# A minibinder against a gamma-butyrobetaine hydroxylase-like domain

The starting design is a 92-residue minibinder that lays three strands and a loop against its target, a bacterial gamma-butyrobetaine hydroxylase-like N-terminal domain-containing protein.

Starting design: DNMRLMRFAKKVQKLFEEYEREGRVVLGQSDDPTAVIFSLRDKKGRKAAYLLRLKIKDGELDMRIYRIRPKESPKELLDEIARRVEEIFKNL

Target: MTEKNEKNKLIHHETVNGLLLLKWGDGLESALEFQTLREHCPCANCAGEKDIFGNIYKGAPETKIENSDKLSGIQPIGYYALRPFWMDGHNTGIYSFELLRSLCEKSQN

Predicted structure:
Amino acid sequence: MTEKNEKNKLIHHETVNGLLLLKWGDGLESALEFQTLREHCPCANCAGEKDIFGNIYKGAPETKIENSDKLSGIQPIGYYALRPFWMDGHNTGIYSFELLRSLCEKSQN
Amino acid sequence: DNMRLMRFAKKVQKLFEEYEREGRVVLGQSDDPTAVIFSLRDKKGRKAAYLLRLKIKDGELDMRIYRIRPKESPKELLDEIARRVEEIFKNL
């Protein structure tokens, strides 16, 4: 077991200028655009569900495209995730710290 | 101390306007004066984008630079920016 938990430990978060600012336990400081966060929402409606044949289908969006990338709030869930509240009313995505970290690392590559 | 922070942020904005006139950064739009969005070009001409976040905590500067889109870090210019921002704070 290495120090993987430190790189996935979220020390600080805040929102400013359409960006989610994240400081990690290993010292990384990264920002995610709200649009990137919304596009990678892990909830079933946004990410889709696999049927027993492996086909992915997504529910029809019920929210307006307008304001879908603007946050009204963000709430920590336990010690492992953040839950955004979007201005279009969407709030069903639970972003684990692992998911958030992977999104930060994708912007590096 | 919101008034001190706003006065400080205004001086930092002037520094970044100077960098932009010199062609060393490109400023992004921000509606929060304590959060400066800027981009640099790396050695290969690729743009890297950052947010400089300014706070005063217990009378001391709390400055962080968040990476938005870094492919490689242009460390020399970022270190220079951090040093000059700290100098502005000390002479505030």

The binder's third strand pairs with the backbone of target Glu29 and Ala31. Its second strand reaches target Glu14 and Leu21, while its first strand and the preceding loop meet target Val16 and Asn17. All structures and binding outcomes here are computed, not measured. Each step makes replacements in the parent sequence, the best design so far.

## The third strand and its surroundings

Problem 1. Binder Tyr66, in the third strand, rests on target Leu21, Glu29 and Ser30, and loop residue Lys71 grazes target Gln108 and Asn109. Should Y66H with K71R be avoided?

Solution. Not necessarily; the pair is predicted to be neutral, and the parent sequence stays. His66 keeps those contacts and hydrogen-bonds to the backbone of target Ser30, while Arg71 bonds to target Ser107 and Asn109. One polar ring may substitute for another.

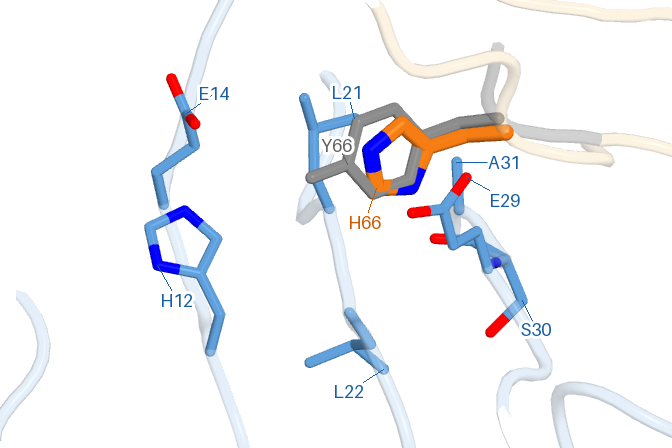
Y66H near target Leu21, Glu29 and Ser30, with the old side chain gray, the new one orange and target residues blue. These views use one predicted model apiece and draw its polar contacts as dashes; only those that persist from model to model count as bonds in the text.

Problem 2. Binder Asp31 makes a backbone hydrogen bond with target Asn17, and Arg64 lies against target Lys23 and Glu29. What consequence does D31E with R64S have for binding?

Solution. Predicted binding becomes stronger, and both replacements are kept. Glu31 preserves the loop's backbone bond, and Ser64 hydrogen-bonds to target Lys23 and Glu29. Removing a positive charge beside that lysine plausibly helps, though neither replacement is tested alone.

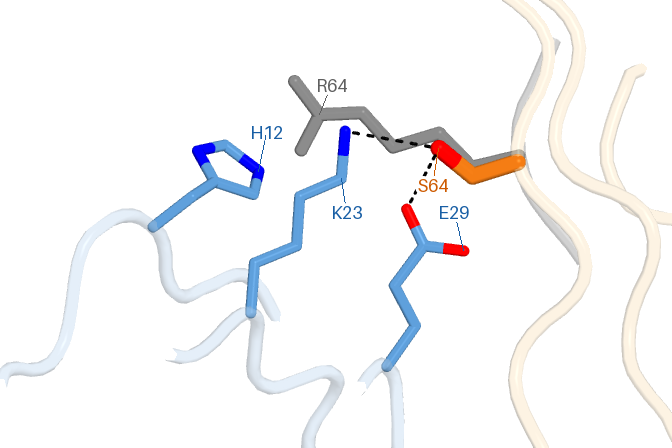
R64S beside target Lys23 and Glu29.

Problem 3. Binder Ile37, in the first strand, touches target Asn17, and Ser64 bonds to target Lys23 and Glu29. Does the variant with I37V and S64R bind more tightly than the parent sequence?

Solution. No, less tightly in the prediction, so it is discarded. Val37 hardly reaches Asn17, and Arg64 trades serine's hydrogen bonds for closeness to a like charge. This fits the proposed repulsion, although lost packing may contribute.

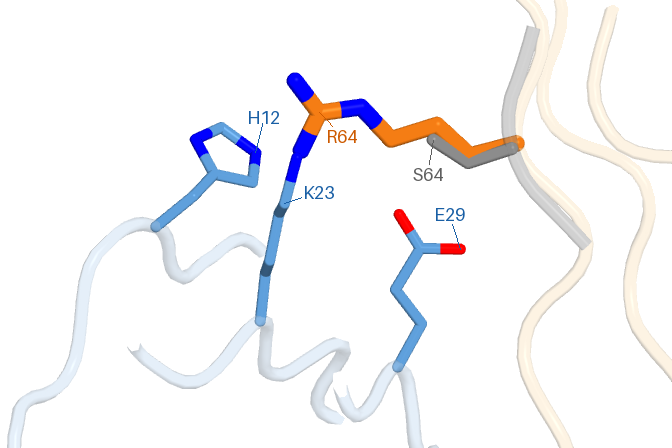
S64R beside target Lys23 and Glu29.

Problem 4. Binder Arg67 pairs backbone to backbone with target Glu29 and Ala31. Judge the R67F variant: does binding drop?

Solution. No, predicted binding holds steady, and Arg67 stays. Phe67 keeps the pairing and leans on target Gln108. The swap is probably tolerated because these bonds come from the main chain.

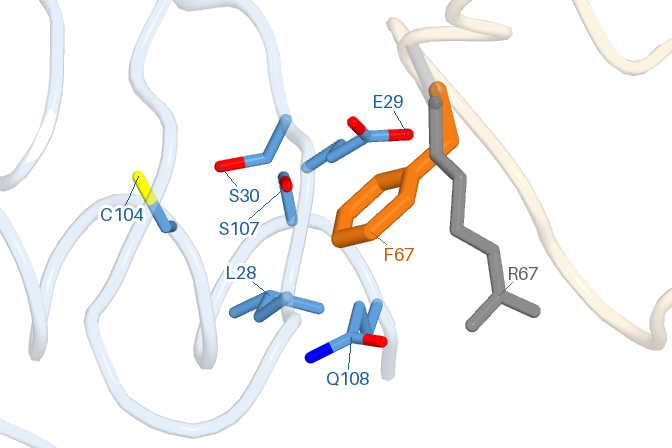
R67F near target Leu28, Glu29 and Gln108.

## The middle of the sheet

Problem 5. Binder Leu51, in the second strand, sits against target Leu21. Should L51F be avoided?

Solution. Yes, predicted binding drops sharply, so leucine stays. Phe51 reaches target Val16, Leu19 and Leu21, but binder Ile37 loses touch with target Asn17, and binder Lys55 loses its salt bridge to target Glu14. The bulkier ring may push its neighbours out of position.

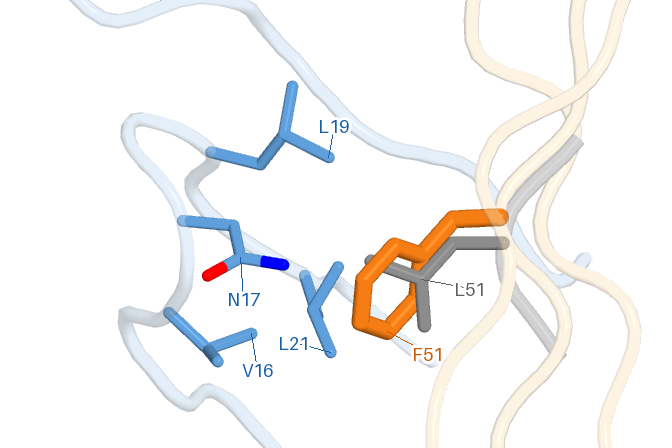
L51F among target Val16, Leu19 and Leu21.

Problem 6. Binder Tyr66 covers target Leu21, Lys23, Glu29 and Ser30. What consequence does Y66S have for binding?

Solution. Predicted binding becomes far weaker, and the replacement is dropped. The variant cannot be placed reliably on the target. Serine is presumably too small to cover the surface that the ring does.

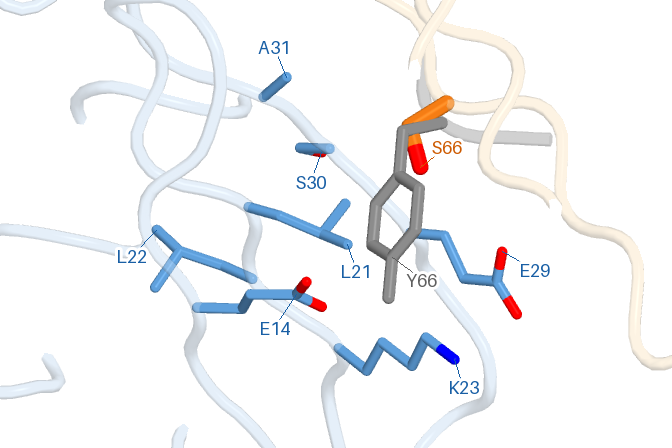
Y66S near target Leu21, Lys23, Glu29 and Ser30.

Problem 7. Binder Ala35, in the first strand, grazes target Val16, while Tyr66 occupies its patch around target Leu21. Does the variant with A35K and Y66F bind more tightly than the parent sequence?

Solution. No, it is predicted to bind far less tightly and is set aside. Phe66 keeps the patch and adds target Leu22. Lys35 touches Val16 and forms a salt bridge with target Glu14, which binder Lys55 loses. Competition between the lysines or the missing tyrosine hydroxyl could be responsible.

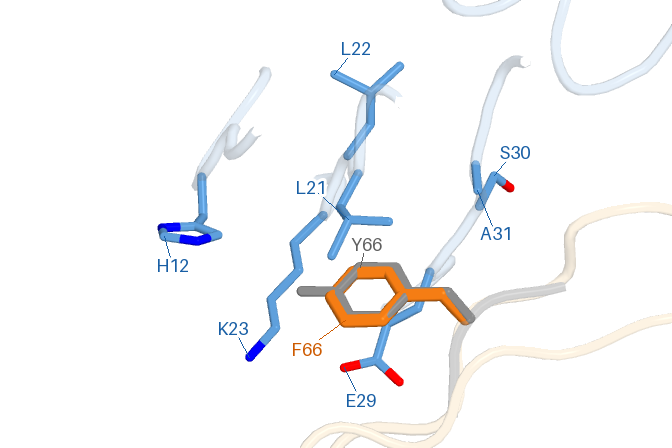
Y66F against target Leu21, Leu22, Lys23 and Glu29.

## The helices

Problem 8. Binder Ala82, in the second helix, has no lasting contact with the target. Judge the A82K variant: does binding drop?

Solution. No, predicted binding climbs, and Lys82 joins the parent sequence. It makes no lasting contact either, so the contacts do not explain the gain.

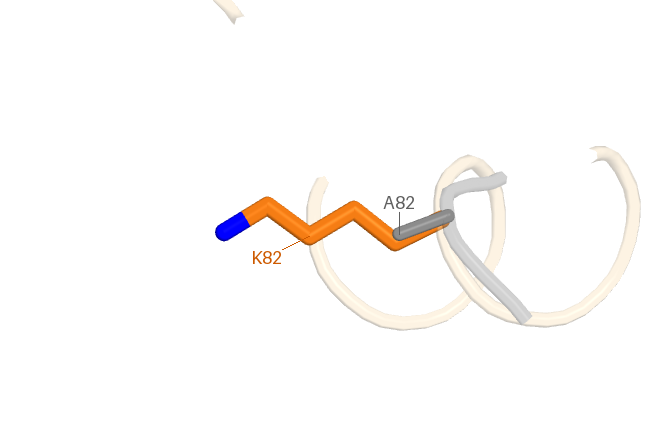
A82K, with no target residue near enough to show.

Problem 9. Binder Arg4, in the first helix, also lies away from the target. Should R4L be avoided?

Solution. Not necessarily; it is computed to be neutral, and Arg4 stays. Leu4 likewise remains clear of the target, which may be why little changes.

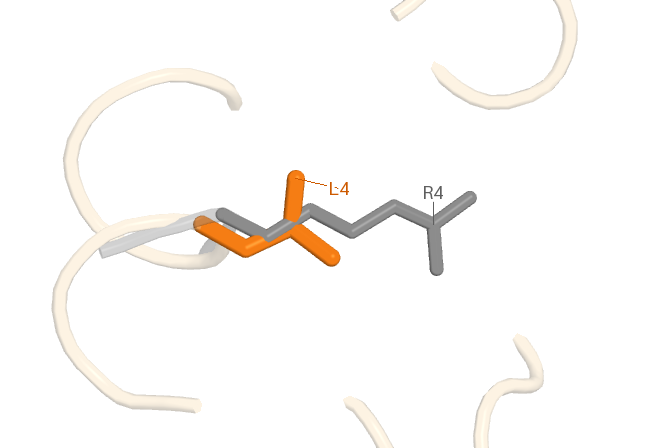
R4L, with no target residue within view.

## The second and third strands

Problem 10. Binder Tyr66 now lies on target Leu21, Leu22, Glu29 and Ser30. What consequence does Y66R have for binding?

Solution. Predicted binding becomes much weaker, so tyrosine stays. No dependable bound arrangement emerges. Despite the nearby glutamate, a flexible, charged chain seems a poor substitute for a ring over leucines.

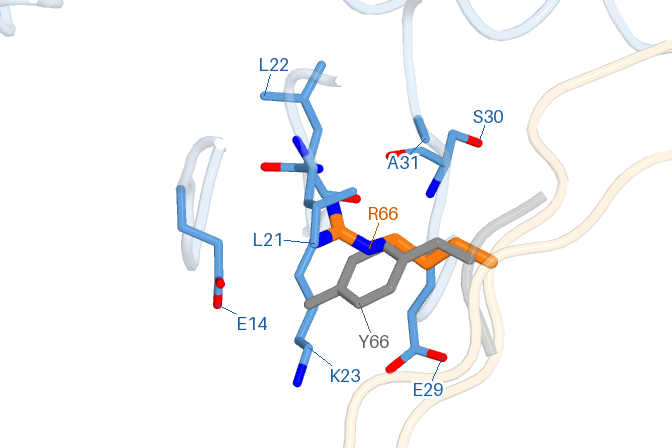
Y66R, laid onto the parent sequence's pose, near target Leu21, Leu22 and Glu29.

Problem 11. Binder Arg53, in the second strand, forms a salt bridge with target Glu14. Does the R53N variant bind more tightly than the parent sequence?

Solution. No, far less tightly by prediction, and Arg53 is retained. Asn53 only brushes target Glu14 and Leu21, and binder Glu31 loses its backbone bond to target Asn17. Asparagine probably lacks both the reach and the charge needed here.

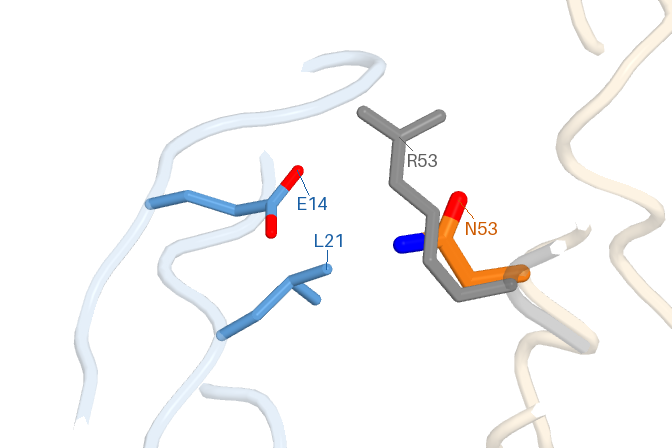
R53N beside target Glu14 and Leu21.

Problem 12. Binder Lys55 also pairs with target Glu14, and Ser64 bonds to target Lys23 and Glu29. Judge the variant with K55M and S64I: does binding drop?

Solution. Yes, predicted binding drops steeply, and neither replacement is kept. Met55 makes no stable contact, and Ile64 merely rests against Glu29. Nonpolar side chains cannot supply the salt bridge or hydrogen bonds, and either loss could account for the fall.

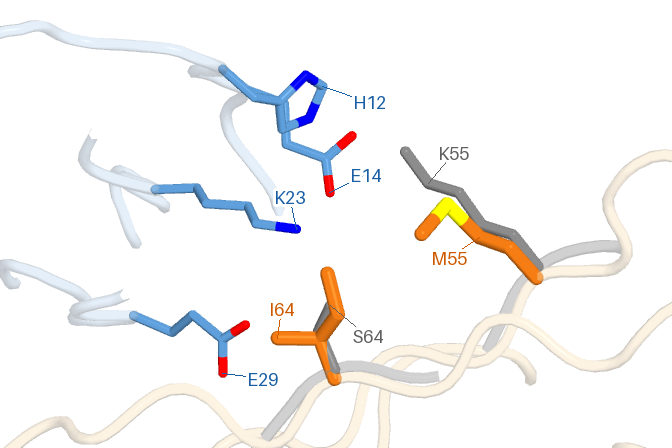
S64I and K55M near target Glu14, Lys23 and Glu29.

## The loops and adjoining strands

Problem 13. Binder Ala35 lightly touches target Val16 and Asn17, and Lys55 pairs with target Glu14. Should A35W with K55R be avoided?

Solution. Yes, modelled binding drops, and the parent sequence stands. Arg55 keeps the salt bridge and Trp35 presses on Val16 and Asn17. However, binder Ser30 and Glu31 lose their hydrogen bonds to Asn17, and binder Ser64 loses its bond to target Lys23. Tryptophan may crowd the loop, though its effect is not isolated.

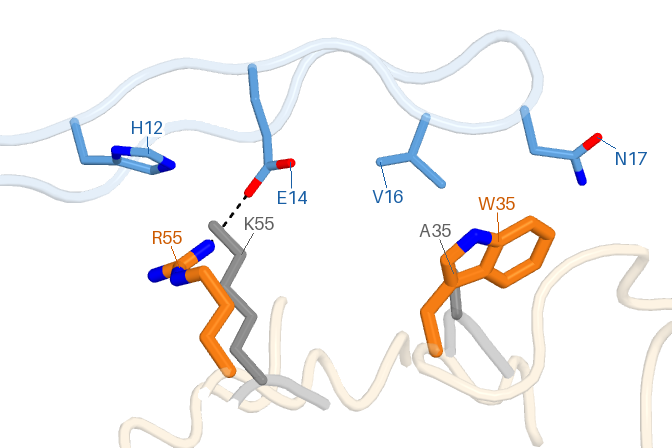
K55R and A35W near target Glu14, Val16 and Asn17.

Problem 14. In separate binder loops, Ser30 hydrogen-bonds to target Asn17 and Pro70 rests on target Gln108. What consequence does S30H with P70A have for binding?

Solution. Predicted binding becomes stronger, and both replacements carry forward. His30 lies against Asn17, while Ala70 only skims target Ser107 and Gln108. Binder Asp32 and Ala35 gain backbone hydrogen bonds with Asn17, and Ala35 settles onto target Val16, although binder Ile37 leaves Asn17 and Arg67 leaves target Leu28. A better-seated loop may explain the gain, but either replacement could be the cause.

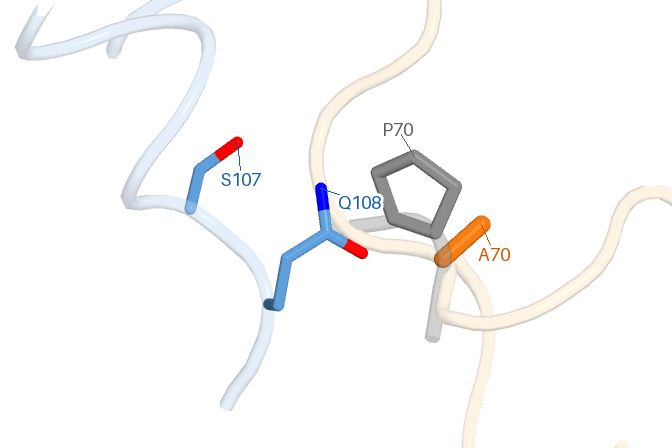
P70A beside target Ser107 and Gln108.

Problem 15. Binder Asp58 sits in a loop without persistent target contact. Does the D58N variant bind more tightly than the parent sequence?

Solution. No, about as tightly in the prediction, so Asp58 stays. Asn58 also remains off the interface, suggesting that this charge matters little.

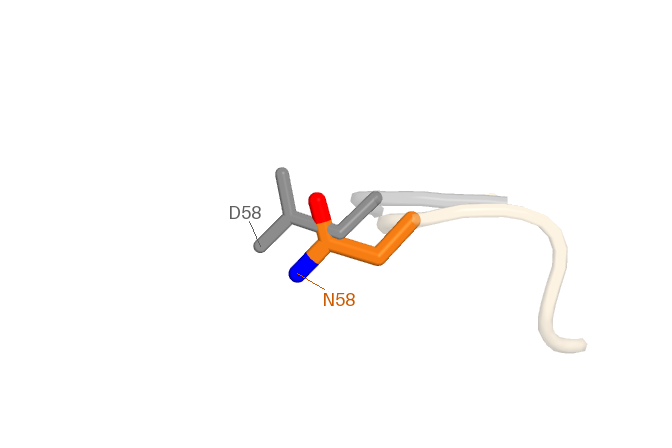
D58N, with no target residue close enough to draw.

Problem 16. Binder Tyr66 spans target Leu21, Leu22, Lys23, Glu29 and Ser30. Judge the Y66W variant: does binding drop?

Solution. Yes, predicted binding drops, and tyrosine stays. Trp66 covers the same residues, but binder Ser64 loses its hydrogen bonds to target Lys23 and Glu29. The larger ring may disturb these neighbours, outweighing new packing by binder Leu51 and Arg53.

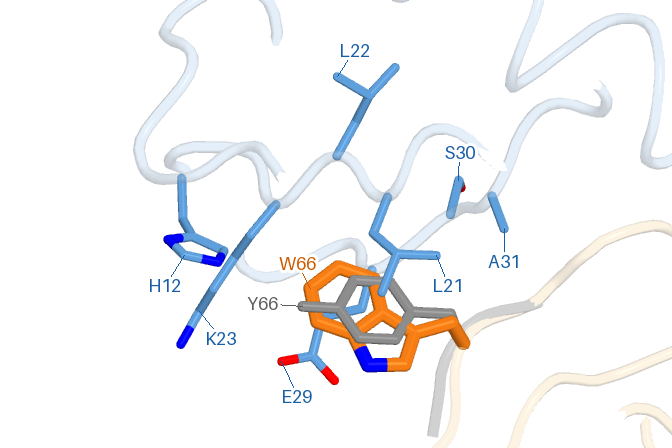
Y66W against target Leu21, Lys23, Glu29 and Ser30.

## The interface as a whole

The best design comes from step 14 and carries S30H, D31E, R64S, P70A and A82K. It is predicted to bind far better than the starting design, with a confidently modelled interface.

Final design: DNMRLMRFAKKVQKLFEEYEREGRVVLGQHEDPTAVIFSLRDKKGRKAAYLLRLKIKDGELDMSIYRIRAKESPKELLDEIKRRVEEIFKNL

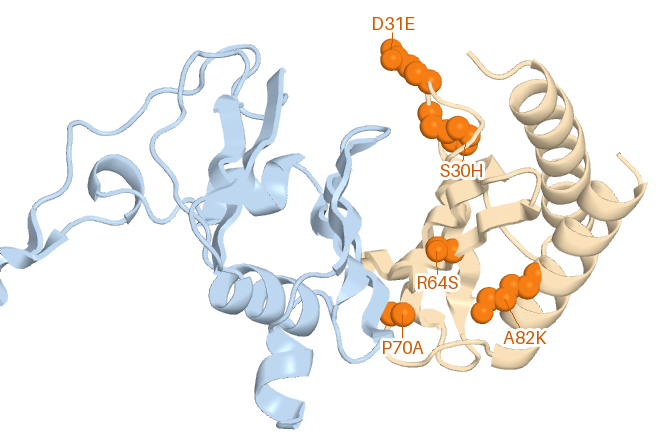
The final complex, with the target pale blue, the binder pale orange and side chains that differ from the start as orange spheres.

The predictions favor a binder strand that pairs with target Glu29 and Ala31 through the backbone of position 67. Next to it, position 66 suits a medium-sized polar ring: tyrosine, or histidine as tested alongside K71R. They also favor leucine at 51 over target Leu21, long positive side chains at 53 and 55 for target Glu14, and a small hydrogen-bonding residue at 64 for target Lys23 and Glu29. The favored design keeps alanine at 35, where the binder's backbone holds target Asn17. Binder Ile68 on target Leu19 and binder Arg69 on target Glu33 add contacts that no step tests.

The predictions disfavor serine, arginine or tryptophan at 66, phenylalanine at 51 and asparagine at 53. Paired replacements also argue, less certainly, against large side chains at 35, arginine or isoleucine at 64, and removing the charge at 55. Extra packing does not appear to repay the loss of salt bridges and hydrogen bonds on this surface.